Side-chain edits in a minibinder against a PaaX-like C-terminal domain

A glutamine sits amid the hydrophobic helical side chains of the site examined here, which belongs to an Enterobacterales protein containing the C-terminal domain of a PaaX-like transcriptional repressor. The binder was a helical minibinder of 79 residues. All structures and binding effects described below were computed, and experiments would be needed to confirm them.

Target sequence: MEECWHLTEQNEMYEAFIALFRPLLPLLRDCDPSELTPDRCFQIQLLLIHFYRRVVLKDPLLPEELLPAHWAGQTARQLCINIYQRVSPGALAFVSER

Starting binder sequence: EDAIADFLADIVRRRFPKVYRRFRRRRGGGDKRPSLVVIIMILAALADAEDVEELEDDDDDLEALYDFDRDFFFRLEGR

This is the structural model for those sequences.
């Protein structure tokens, strides 16, 4: 019994996450600091982690030797890390003030 | 120009059209940015199998959400 369809579906979920959040990187890089308020940082962090967790929890986390050559999981992981590191200081400020 | 608010509104529009329709119809806000309540409602809708009611605890709910995300992120970075 082949399990290849599960990896294809999993990879598509990673690609969907990437398509949803990749546009945010240039916005965070180019935005006026006044636009990246603590409440928005917290909102971004909530959505980011929630969407990523829903994809990762379904991932069997196979060794790289067993993954397809075009596996989007690494790209999705790096994207999640990059956005989180940018917004987490503001998110901390938001929860600390409330 | 509020590009971050536009991004958040676009997520709501693309992934939660029923919520977006209600959000757009509430022109009293006039602002494109979704409130924290709207984000929590979206998370609740996504977590049909997850118990979002744990997020109703009083003053510490926001800190608990931050702590969960931070703990998850640490595990992500370690891998």
């Amino acid at each position: 019994m082949e399990e290849c369809w599960h990896l294809t579906e999993q990879n598509e979920m990673y690609e969907a996450f990437i398509a949803l959040f990749r546009p945010l990187l240039p916005l965070l890089r180019d935005c006026d600091p006044s636009e990246l308020t603590p409440d928005r940082c917290f909102q971004i962090q909530l959505l980011l982690i929630h969407f990523y967790r829903r994809v990762v929890l379904k991932d069997p986390l196979l060794p790289e030797e067993l993954l397809p050559a075009h596996w989007a999981g690494q790209t999705a992981r790096q994207l999640c890390i990059n956005i989180y590191q940018r917004v987490s200081p503001g998110a901390l400020a938001f929860v600390s003030e409330r | 120009e509020d590009a971050i608010a536009d991004f958040l509104a676009d997520i709501v529009r693309r992934r939660f059209p029923k919520v977006y329709r209600r959000f757009r119809r509430r022109r009293g806000g006039g602002d494109k940015r979704p409130s924290l309540v709207v984000i929590i409602m979206i998370l609740a809708a996504l977590a049909d199998a997850e118990d979002v009611e744990e997020l109703e605890d009083d003053d510490d709910d926001l800190e608990a959400l931050y702590d969960f995300d931070r703990d998850f992120f640490f595990r992500l970075e370690g891998r």

In the starting model, the binder's first helix lay against target residues L20, F21, L24, L27 and I44. Its third helix crossed the glutamine, Q43, and nearby L46 and L47, while its fourth ran from F42 and V95 toward Y52 and I81. Each variant was made from, and compared with, the best design so far, termed the incumbent. Edits always refer to binder positions.

The edit L8N replaced a first-helix leucine that rested against target I44. This form of the binder was predicted to grip the target far less tightly. No reliable pose emerged, probably because a polar amide is a poor partner for an isoleucine and is costly to bury without hydrogen bonds.

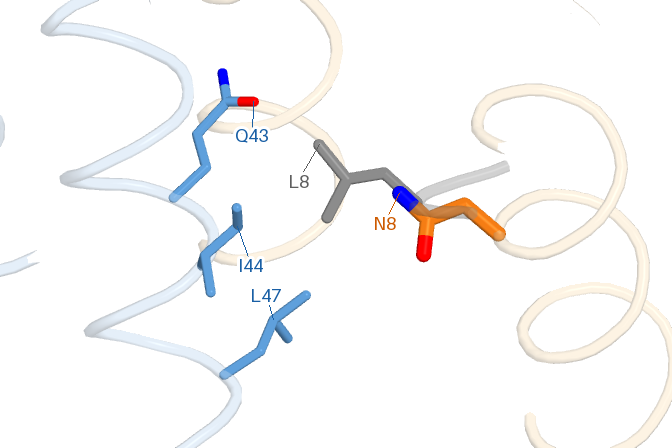
L8N laid onto the incumbent's pose, with the old side chain in gray, the new one in orange and target residues Q43, I44 and L47 in blue. In every panel, a dashed line is a polar contact in that particular model; a bond that most other predictions lack is treated as absent in the text.

F72I changed a fourth-helix phenylalanine that lay against target I49, Y52 and R53. The variant was predicted to be a weaker binder than the incumbent, and its placement was uncertain. Isoleucine is also hydrophobic, so the loss suggested that the reach or flat face of the ring mattered.

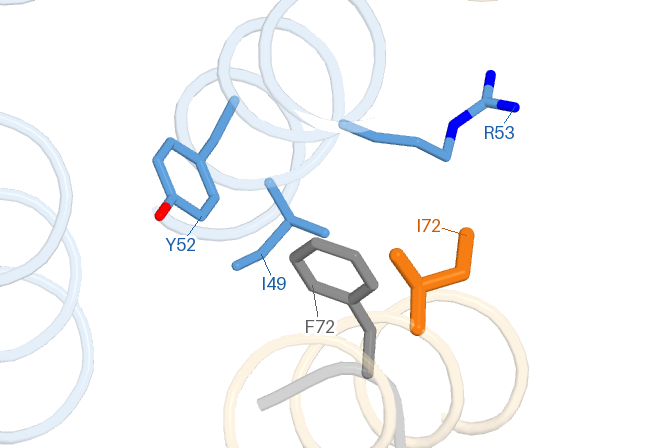
F72I beside target I49, Y52 and R53.

E63N altered a fourth-helix glutamate that only grazed target V95. Predicted affinity stayed about the same, and the edit was not retained. The asparagine made equally marginal contact with V95, suggesting that the negative charge had counted for little.

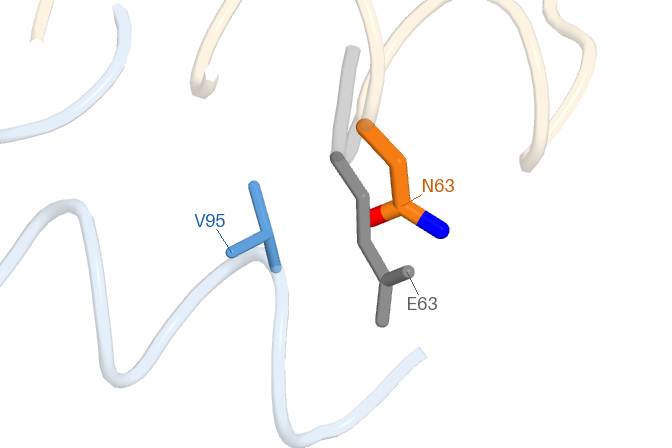
E63N near target V95.

A5P+F72L combined an edit at a first-helix alanine, which brushed target R40, with another replacement of the ring contacting I49, Y52 and R53. Modelled binding was much weaker than the incumbent's, with no dependable arrangement of the complex. Proline may have disrupted the helix and leucine may have covered less surface, but their effects could not be separated.

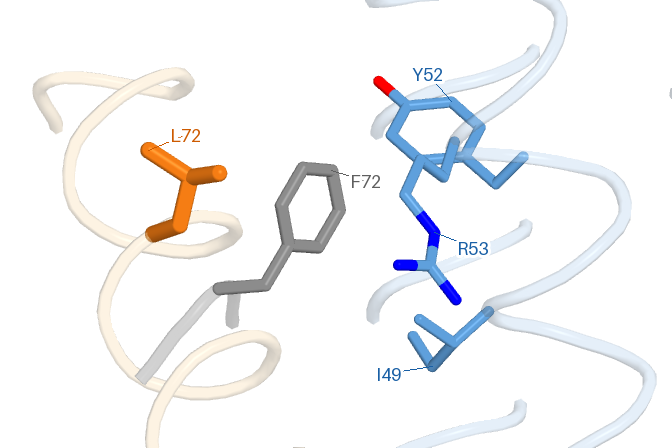
F72L beside target I49, Y52 and R53.

F7A removed a first-helix ring that nestled among target F21, L24 and L27. The alanine form was expected to hold the target far less tightly and could not be positioned with confidence. A methyl group presumably left most of this hydrophobic patch unfilled.

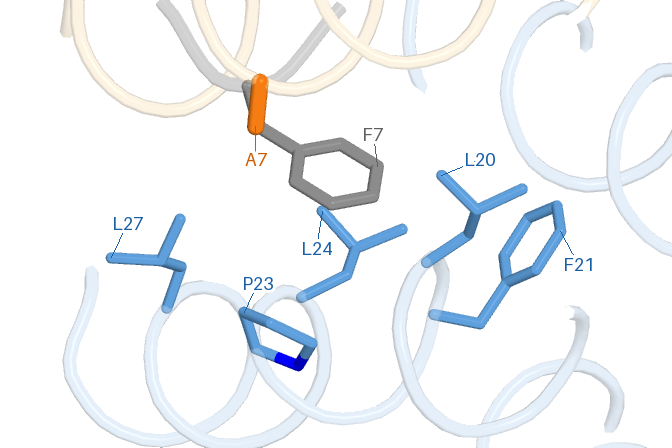
F7A among target L20, F21, P23, L24 and L27.

F73Q replaced the fourth-helix phenylalanine that met target I81 and Y84. The result was a weaker predicted binder than the incumbent. Its contacts could not be established, but an amide would be expected to match these aliphatic and aromatic surfaces less well than a ring.

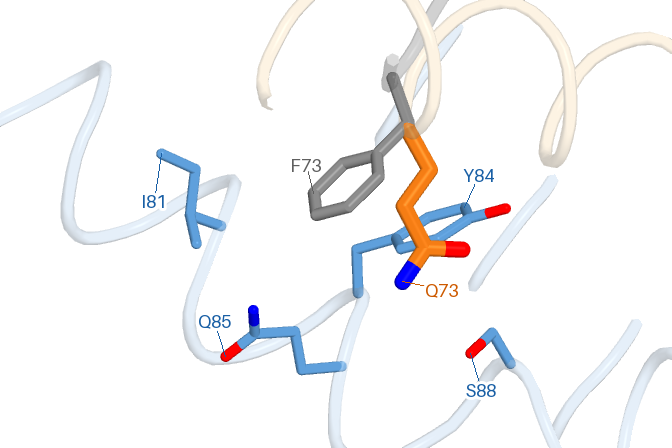
F73Q laid onto the incumbent's pose, near target I81, Y84, Q85 and S88.

L76F enlarged a leucine near the end of the fourth helix, which touched target Y52, R77 and C80 and hydrogen-bonded to R77 through the backbone. Predicted affinity was essentially unchanged, so the incumbent stood. The new ring merely skimmed target L57, and binder F72 lost contact with Y52. However, binder D69 reached L46, F73 reached I49 and E77 formed a salt bridge with target R77, gains that may have offset the losses.

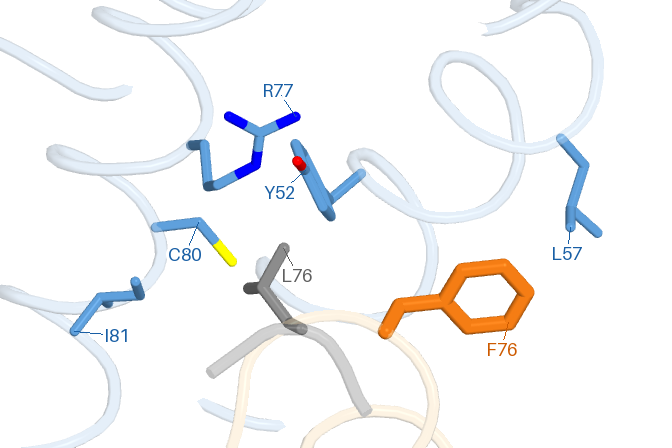
L76F with target Y52, L57, R77, C80 and I81.

I4T altered a first-helix isoleucine that leaned on target R40 and I44. Computed binding fell far below that of the incumbent, and no trustworthy pose was obtained. Threonine keeps the branched shape but is smaller and carries a hydroxyl, pointing to a need for nonpolar bulk.

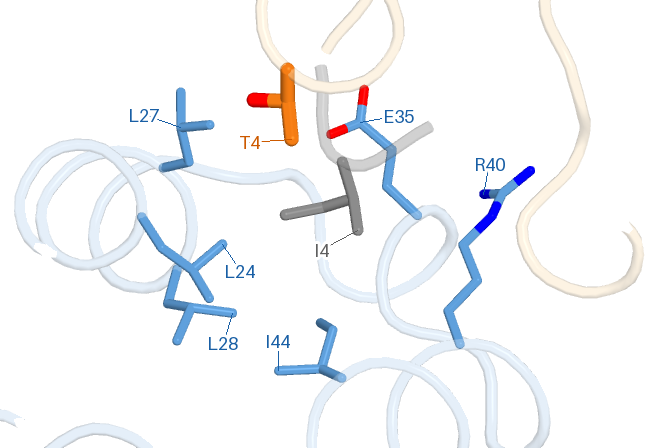
I4T laid onto the incumbent's pose, near target L24, L27, R40 and I44.

Y66K+E77Y changed two fourth-helix residues. The tyrosine had contacted target Q45, A91, L92 and V95, while the glutamate had hydrogen-bonded to Q85 and, through the backbone, to R77. This form was predicted to grip less tightly, and its binding mode was unresolved. A charge in a largely nonpolar patch, the loss of the glutamate's hydrogen bonding, or both could have been responsible.

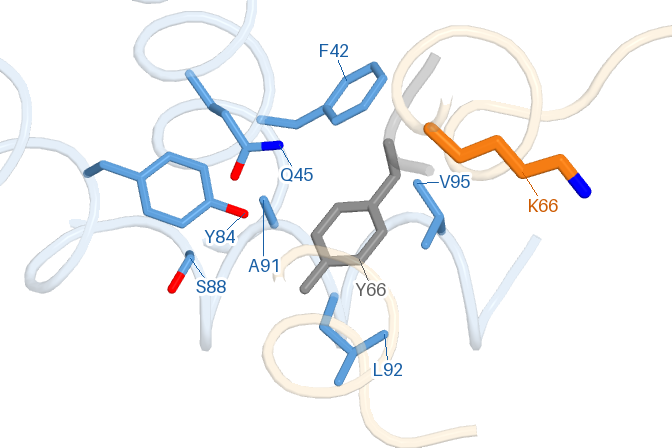
Y66K laid onto the incumbent's pose, near target Q45, A91, L92 and V95.

Y66L changed only the tyrosine facing target Q45, A91, L92 and V95. The variant was predicted to be about as effective a binder as the incumbent and was not adopted. Leucine kept A91, L92 and V95 and exchanged Q45 for F42. Elsewhere, binder L8 and V38 gained Q43 and R15 gained F51, while L62 lost F94. Hydrophobic coverage apparently sufficed here without a ring or hydroxyl.

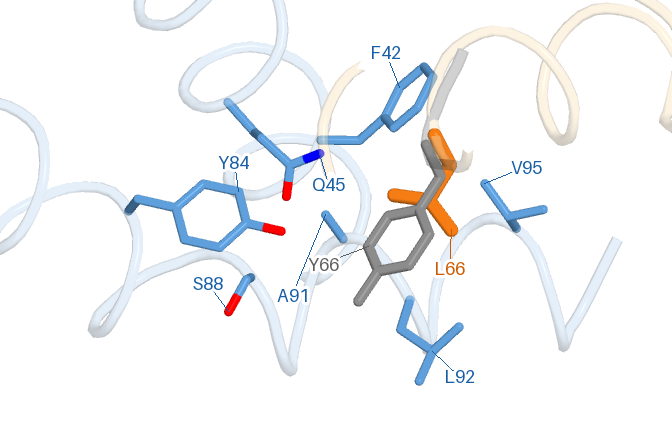
Y66L among target F42, Q45, A91, L92 and V95.

I4Q+R79W replaced both the isoleucine against target R40 and I44 and the binder's terminal arginine, which had no steady target contact. Predicted affinity dropped sharply, leaving no credible pose. A polar residue at position 4 was the likelier cause, given I4T, although a contribution from the tryptophan could not be excluded.

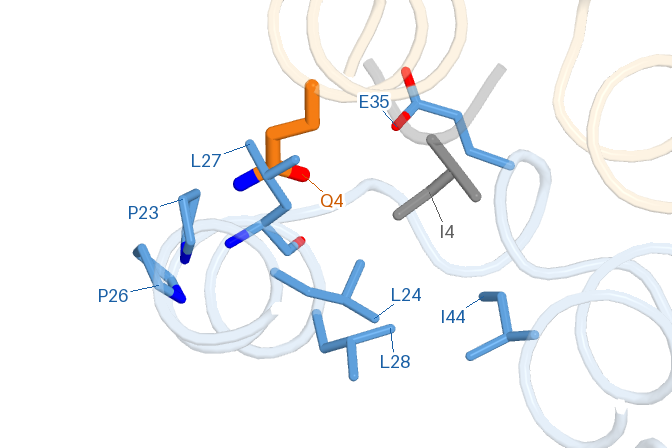
I4Q laid onto the incumbent's pose, near target L24, L27, L28 and I44.

F73S put a serine in place of the ring against target I81 and Y84. Binding was computed to be weaker than the incumbent's, and the complex was poorly defined. Since the longer glutamine had also weakened predicted binding, the shared defect was probably the loss of a broad nonpolar surface.

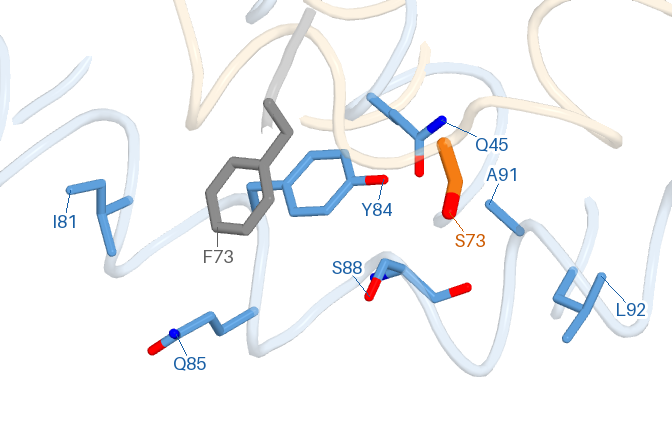
F73S laid onto the incumbent's pose, near target I81, Y84, Q85 and S88.

L76A shortened the leucine that touched target Y52, R77 and C80. The alanine form was predicted to hold the target less tightly and yielded no convincing pose. Taken with the tolerance of phenylalanine, this suggested that the position needed hydrophobic bulk more than one exact shape.

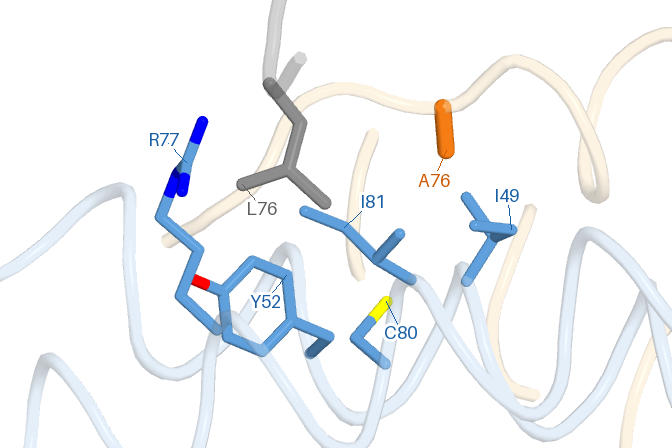
L76A laid onto the incumbent's pose, near target Y52, R77, C80 and I81.

L8I+I11V exchanged two aliphatic residues of the first helix, which had contacted target I44 and L20, respectively. The variant was a stronger predicted binder and became the incumbent. I8 kept I44 and added R40 and Q43, while V11 kept L20 and added L47 and F51. Binder R15 also met F51, S35 met D39 and V38 met Q43. The branched pair may have seated the helix more closely, though neither edit could be credited alone.

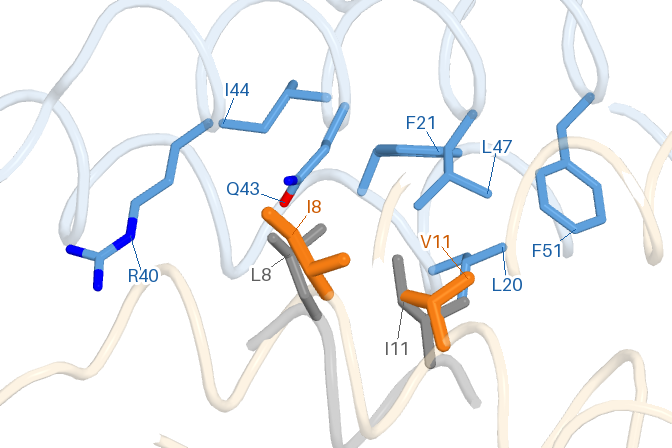
L8I+I11V against target L20, R40, Q43, I44, L47 and F51.

I39T altered a third-helix isoleucine that, in the new incumbent, contacted target F42, Q43 and F94. Predicted affinity rose, and the edit was carried forward. The threonine hydrogen-bonded to Q43, as did binder S35, while R15 reached L20 and D57 gained a backbone hydrogen bond to R98. A hydroxyl probably suited this position because, unlike isoleucine, it could satisfy the glutamine's amide.

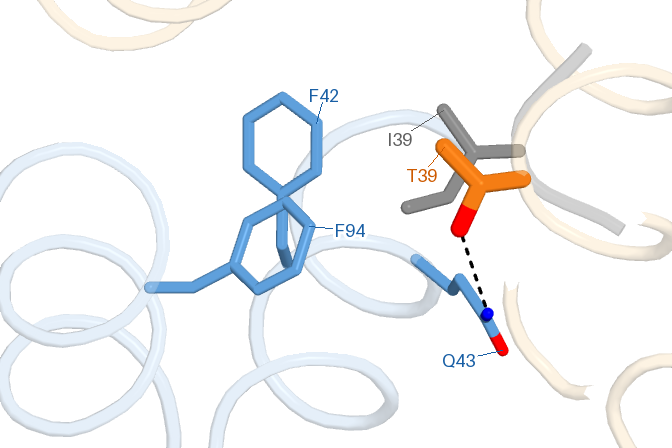
I39T beside target F42, Q43 and F94.

A5E placed a glutamate at the alanine that lightly touched target R40. Modelled binding was on par with the incumbent's, and the alanine was kept. E5 formed a salt bridge with R40, but binder I8 lost Q43 and D57 lost its backbone bond to R98. Those losses, or the modest worth of an ion pair exposed to water, might explain the lack of gain.

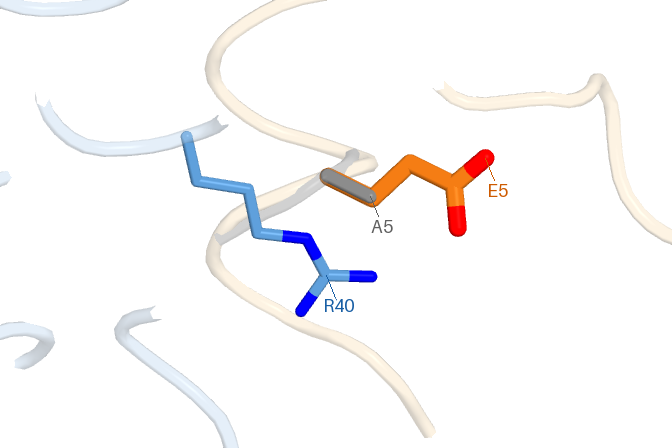
A5E next to target R40.

E63R reversed the charge of the glutamate at the fringe of target V95. This form was predicted to grip more tightly and became the incumbent. The arginine lay properly against V95, although binder D57 lost its backbone bond to R98. Because E63N had changed little in the starting design, the gain more likely came from arginine's long chain or positive charge than from simply removing the acid.

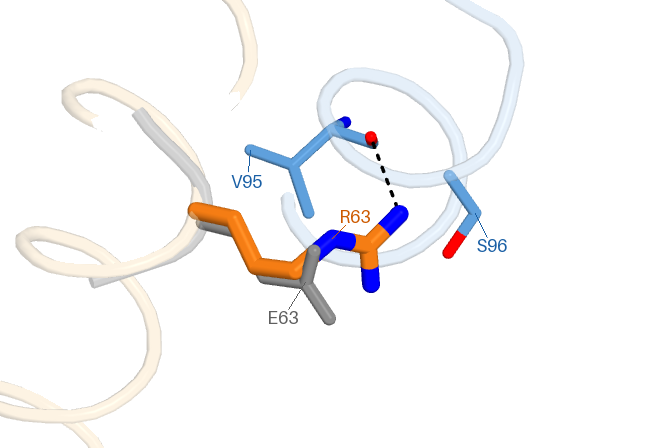
E63R beside target V95 and S96.

The best design overall therefore carried L8I+I11V+I39T+E63R. Its predicted binding was far stronger than that of the starting design, and its interface was modelled with confidence.

Final binder sequence: EDAIADFIADVVRRRFPKVYRRFRRRRGGGDKRPSLVVTIMILAALADAEDVEELEDDDDDLRALYDFDRDFFFRLEGR

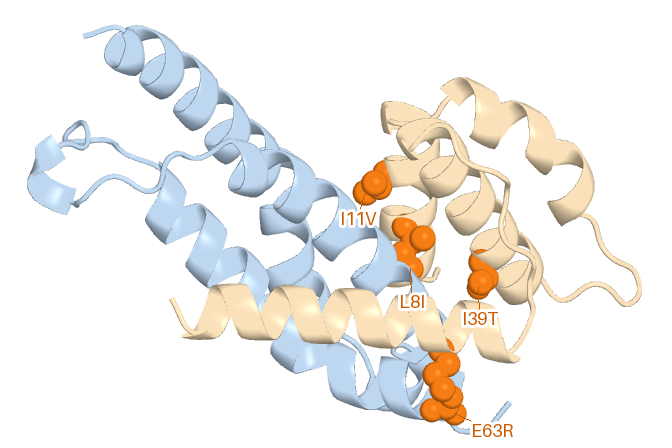
The final complex, with the target in pale blue, the binder in pale orange and the side chains that differ from the start as orange spheres.

The predictions favored a binder anchored by hydrophobic side chains on its first and fourth helices. On the first, they favored isoleucine at position 4 near target R40, phenylalanine at 7 against F21, L24 and L27, and the isoleucine and valine pair at 8 and 11 across I44, L20, L47 and F51. On the fourth, they favored phenylalanine at 72 against I49, Y52 and R53, and at 73 against I81 and Y84. Position 66, facing A91, L92 and V95, accepted tyrosine or leucine, and position 76 accepted leucine or phenylalanine.

Polar side chains were favored in particular places: threonine at 39 to hydrogen-bond with target Q43, and arginine at 63 to lie along V95. An extra salt bridge to R40 brought no predicted benefit. The edits to avoid, on these predictions, were polar replacements at 4, 8 or 73, truncation to alanine at 7 or 76, and aliphatic substitutes for the ring at 72. Proline at 5 and lysine at 66 remained suspect, but each was examined only alongside another edit.